User: The target is a toxin from Gammaproteobacteria: MSGGELSLILSPQAEDDFADILQYTLESWGENQVYIYRTVLDKALRTIQQNPEIGHRKKKISSEHRCFPAGKHIIIYRIVPNAILVSRILHERMDYDRNF

The starting minibinder is: MKSFKKSEILMKFFKFFSKYFSGKYFEIDSNLSQKQTLFYIVLRSLLRKQKKGISENSKKFKNLFKVFKILAKEVFKDFKLLKELEE

This is the structural model for those sequences.
Amino acid sequence: MSGGELSLILSPQAEDDFADILQYTLESWGENQVYIYRTVLDKALRTIQQNPEIGHRKKKISSEHRCFPAGKHIIIYRIVPNAILVSRILHERMDYDRNF
Amino acid sequence: MKSFKKSEILMKFFKFFSKYFSGKYFEIDSNLSQKQTLFYIVLRSLLRKQKKGISENSKKFKNLFKVFKILAKEVFKDFKLLKELEE
Repeated sequence: MSGGELSLILSPQAEDDFADILQYTLESWGENQVYIYRTVLDKALRTIQQNPEIGHRKKKISSEHRCFPAGKHIIIYRIVPNAILVSRILHERMDYDRNF
Repeated sequence: MKSFKKSEILMKFFKFFSKYFSGKYFEIDSNLSQKQTLFYIVLRSLLRKQKKGISENSKKFKNLFKVFKILAKEVFKDFKLLKELEE
């Protein structure tokens, strides 16, 4: 029985990132892919919640931020007391240095 | 054909689920299913775009509203408000 899971909190920008990804998925690949890809993204978020240190730190972003892959996207987050703050969900081909 | 404006539909969902819109940041509630969580995230994003004055007739808004309908249909099978989403 796991206890003490941190709260997972999305910034407004991360919420918009998530919504925009699903909108793009619908436009590009149709409704079935929305169902599939939303599960991919949500599973990645829950994995981070269960194991907050799983993401890889990247010097170029900051010392506090971690990155964890979710399909073709990367979840960028940091661990704070009592919570996990998701800052962005960016496409894996984006230049992370420019988006931070 | 007569249909509600997207803003009117969004406001009905906002009033029905008002407790999930009280905070600036969305906290993922362990009691929510994955489907419910994503539905609220998309609804919050649409409401935020509407508040910023983004036209409900823009391509991005229309497509995101379609995503909202897909998620709502999955979460609220046979829910009465879903019939107002059909055009």

All structures and outcomes here come from comparing computed models, not from measurement.

The first candidate has R48Y and K49N. Binder Arg48 touches target Pro12 and forms salt bridges with Glu15 and Asp16, while binder Lys49 pairs with target Asp20. True or false: it is predicted to bind less tightly than its parent, the starting design.

Expert: True, far less tightly in the prediction. Binder Tyr48 finds no lasting partner, and Asn49 only grazes target Asp16. Removing two positive charges from helix 2, opposite this acidic patch, is the likely cost. The parent stays until a candidate improves on it.

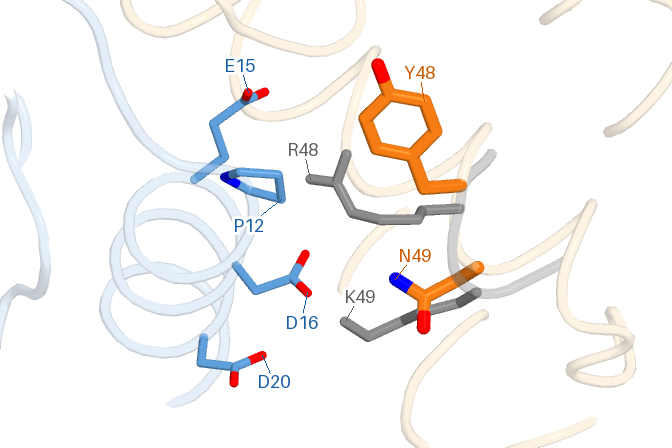
R48Y and K49N near target Pro12, Glu15, Asp16 and Asp20, with old side chains gray, new ones orange and target residues blue. Only one of the repeated predictions is pictured each time, with dashes for its possible hydrogen bonds; the discussion ignores those that don't recur across predictions.

User: Binder Tyr25, in the loop, lies against target Ile9, Ser11 and Pro12, and binder Lys66 against target Leu26. Do Y25F and K66E weaken or strengthen predicted binding?

Expert: They weaken it in the model. The binder docks differently, with Phe25 against target Phe18 and its backbone hydrogen-bonded to target Arg38, while binder Glu66 is unengaged. Either the lost hydroxyl or the reversed charge could be responsible.

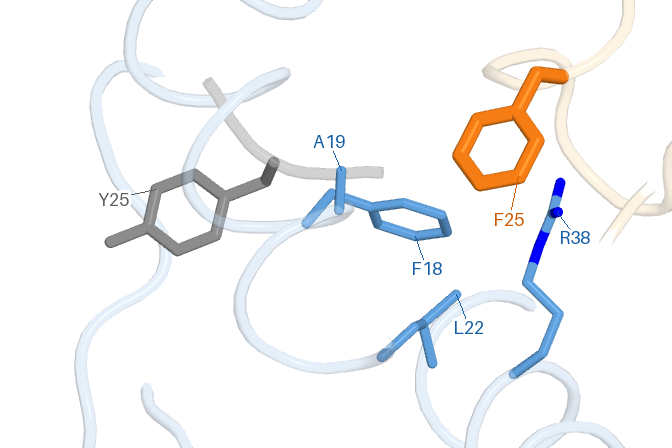
Y25F near target Phe18 and Arg38, with the parent overlaid on the new pose.

User: Binder Glu27 hydrogen-bonds to target Ser7 and touches Ile9; binder Glu74 touches target Tyr35 and pairs with Arg38. Would E27W with E74K alter predicted binding?

Expert: Yes, it is predicted to be much weaker. Binder Trp27 and Lys74 still touch target Ile9 and Tyr35 respectively, but the hydrogen bond and salt bridge are gone. A lysine near target Arg38 may add repulsion.

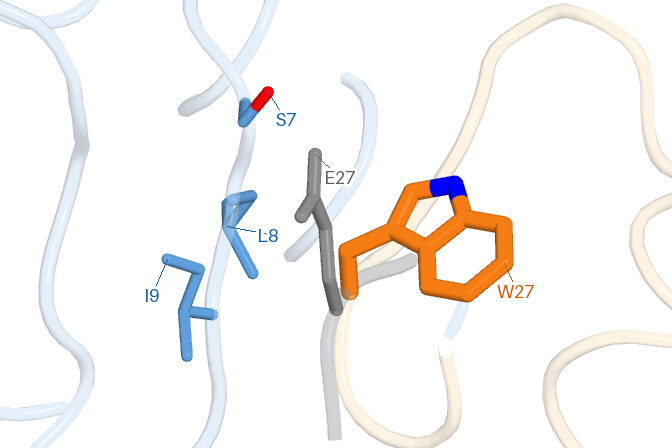
E27W beside target Ser7, Leu8 and Ile9.

User: Binder Phe26 bonds backbone to backbone with target Leu10 and touches Glu15. After F26H, plus E74D at the salt bridge to target Arg38, is modelled binding more or less avid?

Expert: Apparently neither; modelled binding looks unchanged. Binder His26 only brushes target Leu8 and Ile9, while binder Asp74 keeps both partners, suggesting that a shorter acid suffices. The contacts don't explain why losing the backbone bond costs so little.

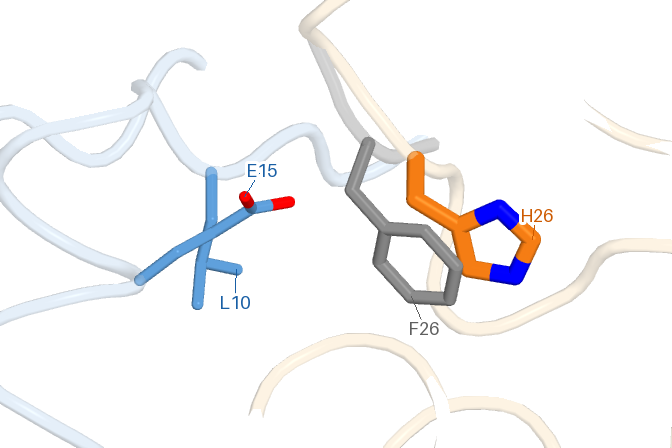
F26H beside target Leu10 and Glu15.

User: Binder Ile28 shares a backbone hydrogen bond with target Leu8 and nestles against Leu8 and Leu10; binder Asp29 has no regular partner. True or false: I28V with D29F is predicted to bind less tightly than the parent.

Expert: False; predicted binding is roughly equal. Binder Val28 preserves those contacts, and Phe29 reaches target Leu45 and Arg46. Loop contacts with target Pro12 and Glu15 are lost, perhaps cancelling the gain.

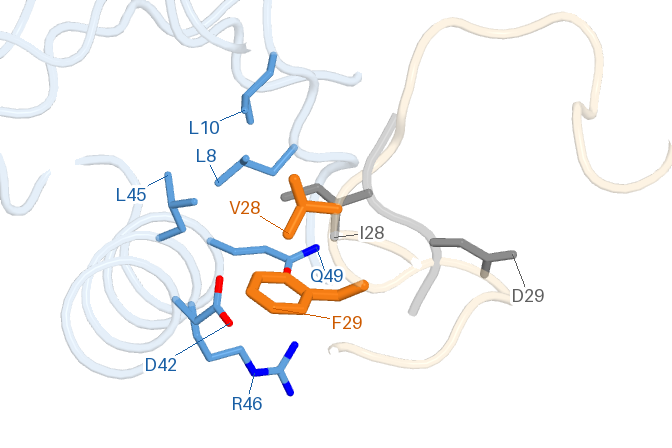
I28V and D29F among target Leu8, Leu10, Leu45 and Arg46.

User: In helix 3, binder Lys59 pairs with target Glu27, and binder Leu64 rests on target Ala19 and Gln23. Do K59R and L64P weaken or strengthen modelled binding?

Expert: They are predicted to weaken it. Binder Arg59 loses the salt bridge and Pro64 hardly reaches target Gln23, although binder Phe61 gains contacts nearby. Proline lacks the amide hydrogen a helix needs, so local distortion is plausible.

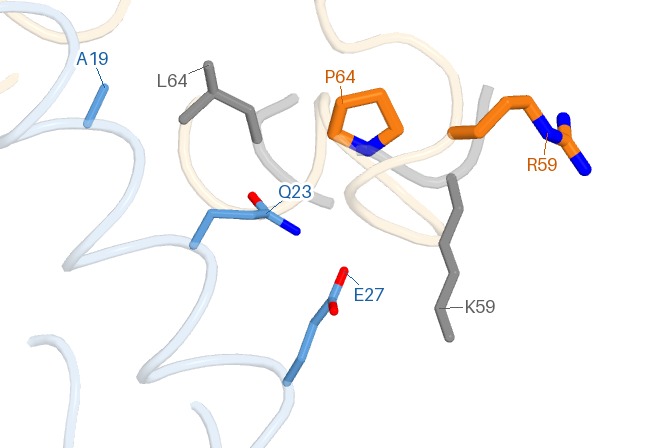
L64P and K59R opposite target Ala19, Gln23 and Glu27.

User: Binder Arg48 pairs with target Glu15 and Asp16, and binder Lys59 with target Glu27. Would R48E with K59F leave predicted binding any different?

Expert: No, essentially no different in the model. Binder Glu48 disengages and Phe59 skims target Glu27. New hydrogen bonds from the backbone of binder Ile28, Leu32 and Ser33 to target Gln49 and Arg46 may offset the lost salt bridges.

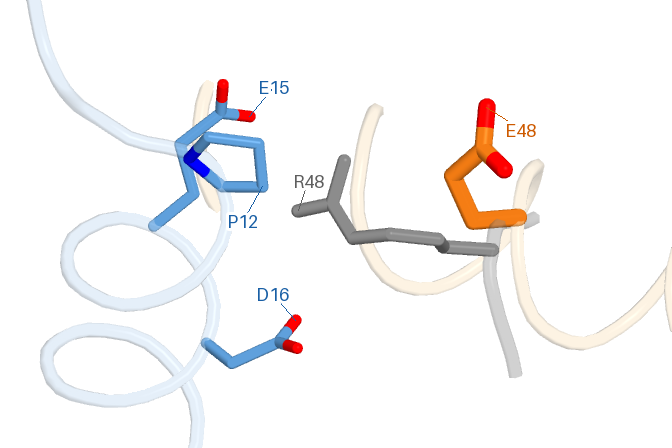
R48E near target Pro12, Glu15 and Asp16.

User: Binder Glu27 meets target Ser7 and Ile9, and binder Arg48 meets target Pro12, Glu15 and Asp16. After E27W and R48K, is computed binding more or less avid?

Expert: Less avid, the prediction suggests. The binder sits differently, with Trp27 against target Phe18 and Arg38, and binder Lys48 paired with target Asp20. Keeping the positive charge apparently cannot preserve the original arrangement alongside this bulky loop change.

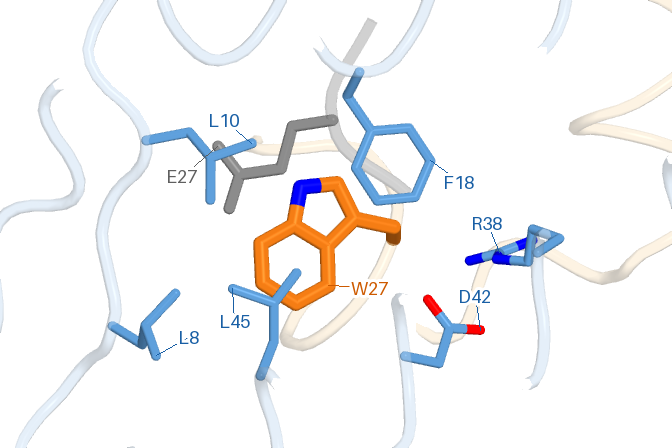
E27W near target Phe18 and Arg38, with the parent superimposed on the new pose.

User: R48V and E74Q replace the binder residues paired with target Glu15 and Asp16 and with target Arg38. True or false: this candidate is expected to bind less tightly than the parent.

Expert: True, predicted binding falls sharply. Neither new residue holds on to the target, the binder shifts, and its Gln34 loses a hydrogen bond to target Asp42. Removing charged anchors from two helices at once probably lets it slip.

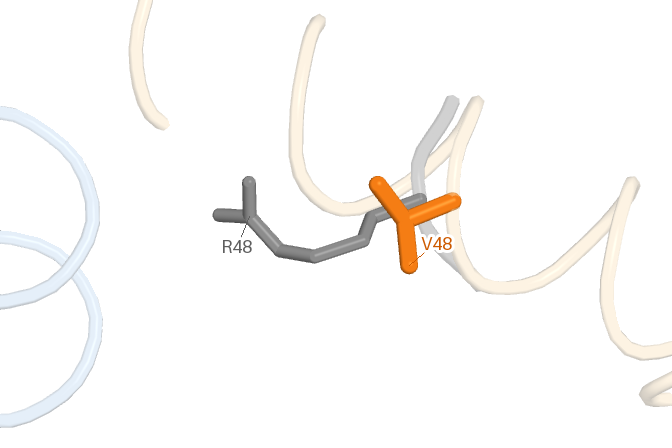
R48V, with the parent overlaid on the new pose and no target residue near enough to draw.

User: Binder Leu32 makes no consistent contact, while Val67 sits against target Leu22, Gln23 and Leu26. Do L32F and V67A weaken or strengthen predicted binding?

Expert: They greatly weaken it in the model, which cannot place the binder reliably. Alanine may be too small to cover the target's two leucines, but the bulkier loop residue could also contribute.

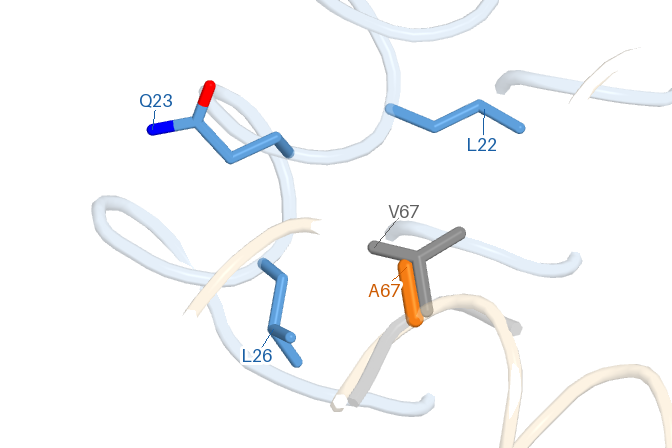
V67A facing target Leu22, Gln23 and Leu26.

User: Binder Arg44 and Arg48 both pair with target Glu15, the latter also with Asp16. Would R44Q with R48A make any difference to computed binding?

Expert: Yes, computed binding is far weaker, and no dependable arrangement emerges. The likely reason is that target Glu15 loses both of its positive partners.

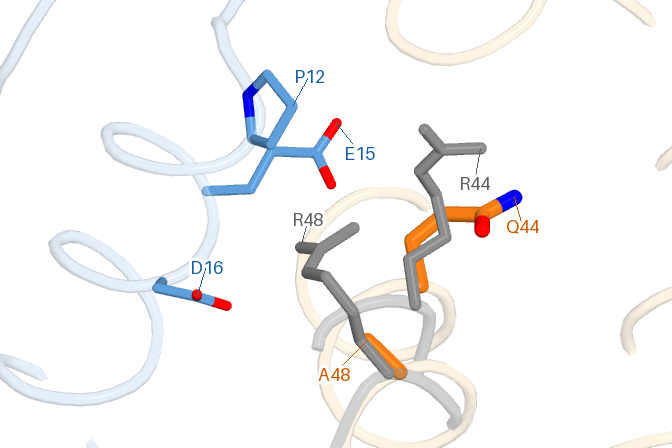
R44Q and R48A near target Pro12, Glu15 and Asp16.

User: Binder Lys35 lies close to the similarly charged target Arg38, and binder Arg48 pairs with target Glu15 and Asp16. After K35L and R48E, is predicted binding more or less avid?

Expert: Much less avid in the prediction, with a placement too uncertain to read contacts from. An acid facing acids may repel, but R48E is tolerated alongside K59F, so the accompanying change seems to matter.

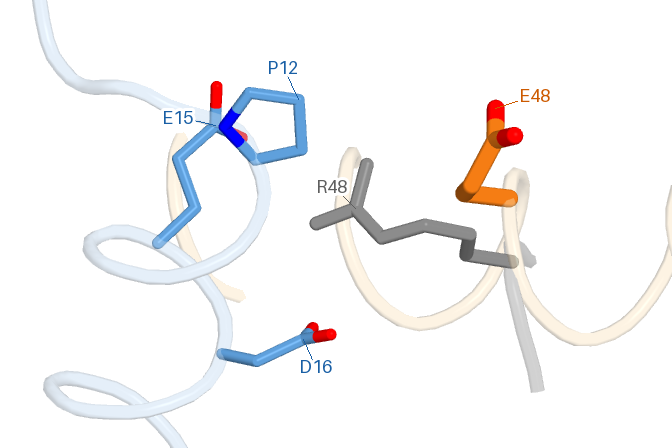
R48E opposite target Pro12, Glu15 and Asp16.

User: K35Q replaces that same lysine near target Arg38, and I70L alters a binder residue touching target Leu26, Glu31 and Tyr35. True or false: the pair is predicted to bind less tightly than the parent.

Expert: False; it is predicted to bind more tightly, and becomes the parent. Binder Gln35 lightly touches target Arg38, while binder Leu70 meets target Glu31, Val34 and Tyr35. Relief of charge repulsion, a better hydrophobic fit, or both could explain the gain.

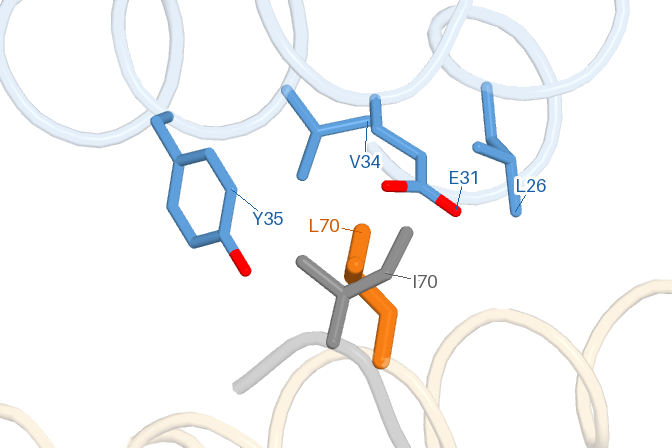
I70L among target Leu26, Glu31, Val34 and Tyr35.

User: Binder Leu70 now touches target Glu31, Val34 and Tyr35, and binder Glu74 still pairs with target Arg38. Do L70F and E74G weaken or strengthen modelled binding?

Expert: They weaken modelled binding. Binder Phe70 keeps the same neighbors, but Gly74 offers no contact, and binder Lys49 loses target Asp20. The missing salt bridges and glycine's poor support for a helix are plausible causes.

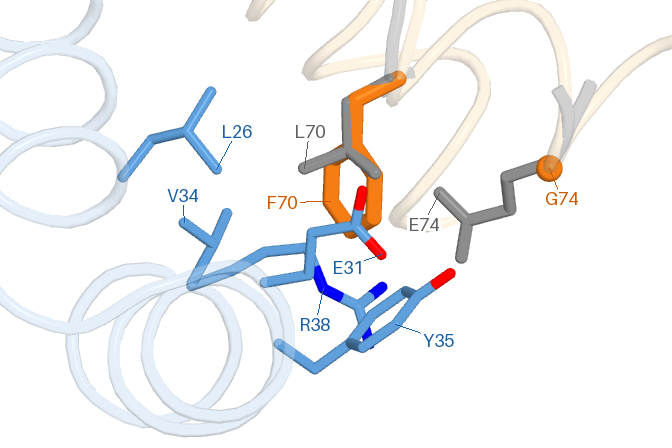
L70F and E74G near target Glu31, Val34, Tyr35 and Arg38.

User: Binder Leu38 contacts target Phe18, Leu22 and Arg38, while binder Leu71 scarcely reaches that arginine. Would L38Y with L71F alter predicted binding?

Expert: Yes, it is predicted to be stronger, so this candidate becomes the parent. Binder Tyr38 retains target Phe18 and Arg38 and hydrogen-bonds to Asp42. Binder Phe71 spans target Leu22, Val34, Tyr35 and Arg38, and binder Gln34 gains hydrogen bonds to target Arg38 and Thr39. The rings probably fill space the leucines leave open, though neither can be credited alone.

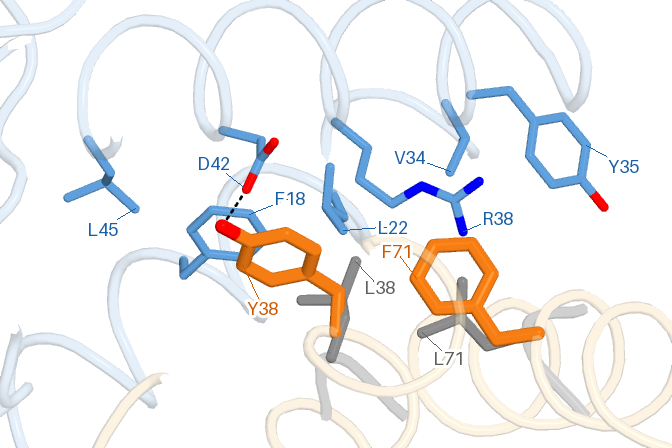
L38Y and L71F among target Phe18, Leu22, Val34, Tyr35, Arg38 and Asp42.

User: In this parent, binder Val42 lacks a stable contact, and Lys60 pairs with target Asp20 and touches Gln23. After V42I and K60R, is computed binding more or less avid?

Expert: Apparently neither; computed binding holds level. Binder Ile42 reaches target Phe18 and Ala19, but binder Arg60 keeps only target Gln23. Added packing may balance the lost salt bridge.

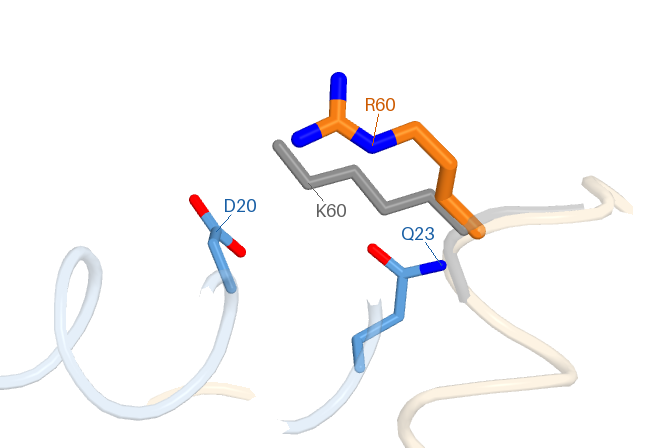
K60R beside target Asp20 and Gln23.

User: Binder Ile28 lies along target Leu8 and Leu10, and binder Asn63 touches target Gln23. True or false: I28M with N63L is predicted to bind less tightly than the parent.

Expert: False; predicted binding is about equal. Both keep their contacts, with binder Met28 adding target Leu45 and binder Leu63 adding target Glu27. Binder Lys59 stops packing against that glutamate, so the gain may be partly an exchange.

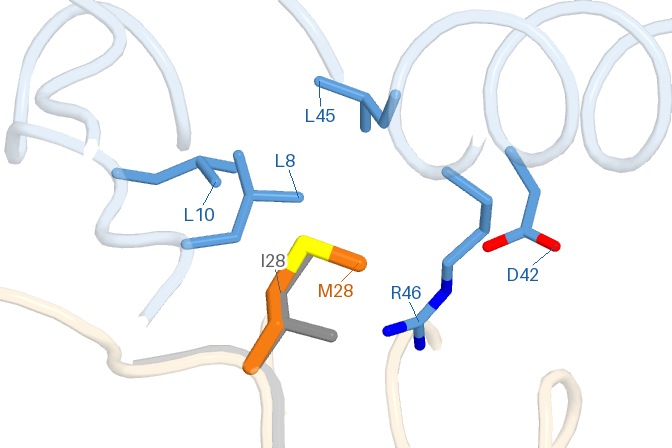
I28M near target Leu8, Leu10 and Leu45.

User: Binder Gln50 has no persistent partner, while Asn63 rests against target Gln23. Do Q50I and N63A weaken or strengthen predicted binding?

Expert: Neither; it's steady in the model. Binder Ile50 stays unengaged, and Ala63 touches target Glu27, which loses its salt bridge to binder Lys59. This part of the interface appears forgiving.

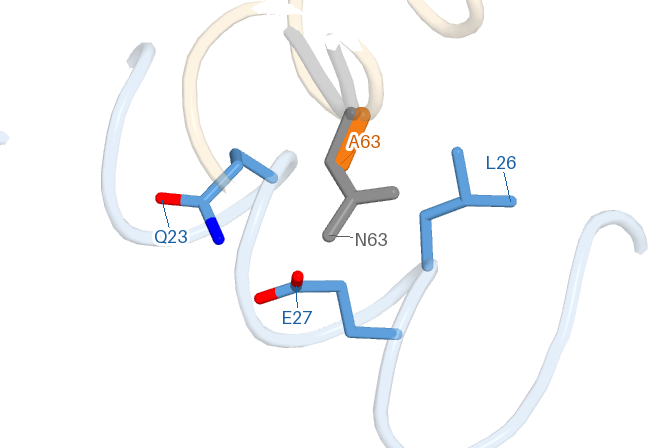
N63A near target Gln23, Leu26 and Glu27.

User: Binder Ser45 hydrogen-bonds to target Asp16, and binder Lys69 has no lasting contact. Would S45Q with K69R leave modelled binding any different?

Expert: No, modelled binding is essentially the same. Binder Gln45 lies against target Glu15, Asp16 and Ala19, while binder Arg69 remains free. Target Asp16 trades its salt bridge with binder Arg48 for one with Lys49, which may even things out.

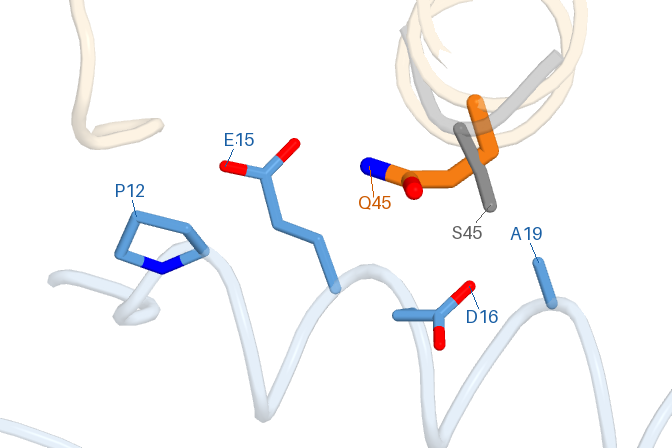
S45Q near target Pro12, Glu15, Asp16 and Ala19.

User: Which design comes out best, and what does this target want from a binder?

Expert: The best carries K35Q, L38Y, I70L and L71F, and is predicted to bind far better than the start, with a confidently modelled interface: MKSFKKSEILMKFFKFFSKYFSGKYFEIDSNLSQQQTYFYIVLRSLLRKQKKGISENSKKFKNLFKVFKLFAKEVFKDFKLLKELEE

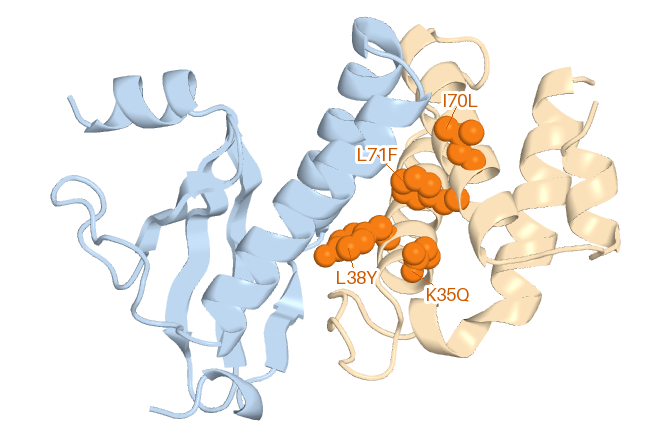
The final complex, with the target pale blue, the binder pale orange and side chains that differ from the start as orange spheres.

The predictions favor a binder loop whose backbone at positions 26 and 28 pairs with target Leu10 and Leu8. Binder position 28 accepts several hydrophobic side chains, while Tyr25 and Glu27 seem worth keeping.

On helix 2, they favor positive binder residues at 44, 48 and 49, facing target Glu15, Asp16 and Asp20. They also favor neutral binder Gln35 near target Arg38, and hydrogen bonds from binder Gln34 and Tyr38 to target Asp42. On helix 3, hydrophobic binder Leu64, Val67, Leu70 and Phe71 cover the surface around target Leu22, Leu26, Val34 and Tyr35, while an acid at binder position 74 pairs with target Arg38.

Because the changes come in pairs, individual roles remain inferences. The predictions argue against stripping several salt bridges without replacement contacts, shrinking binder Val67, putting tryptophan at binder position 27, or placing proline or glycine in helix 3.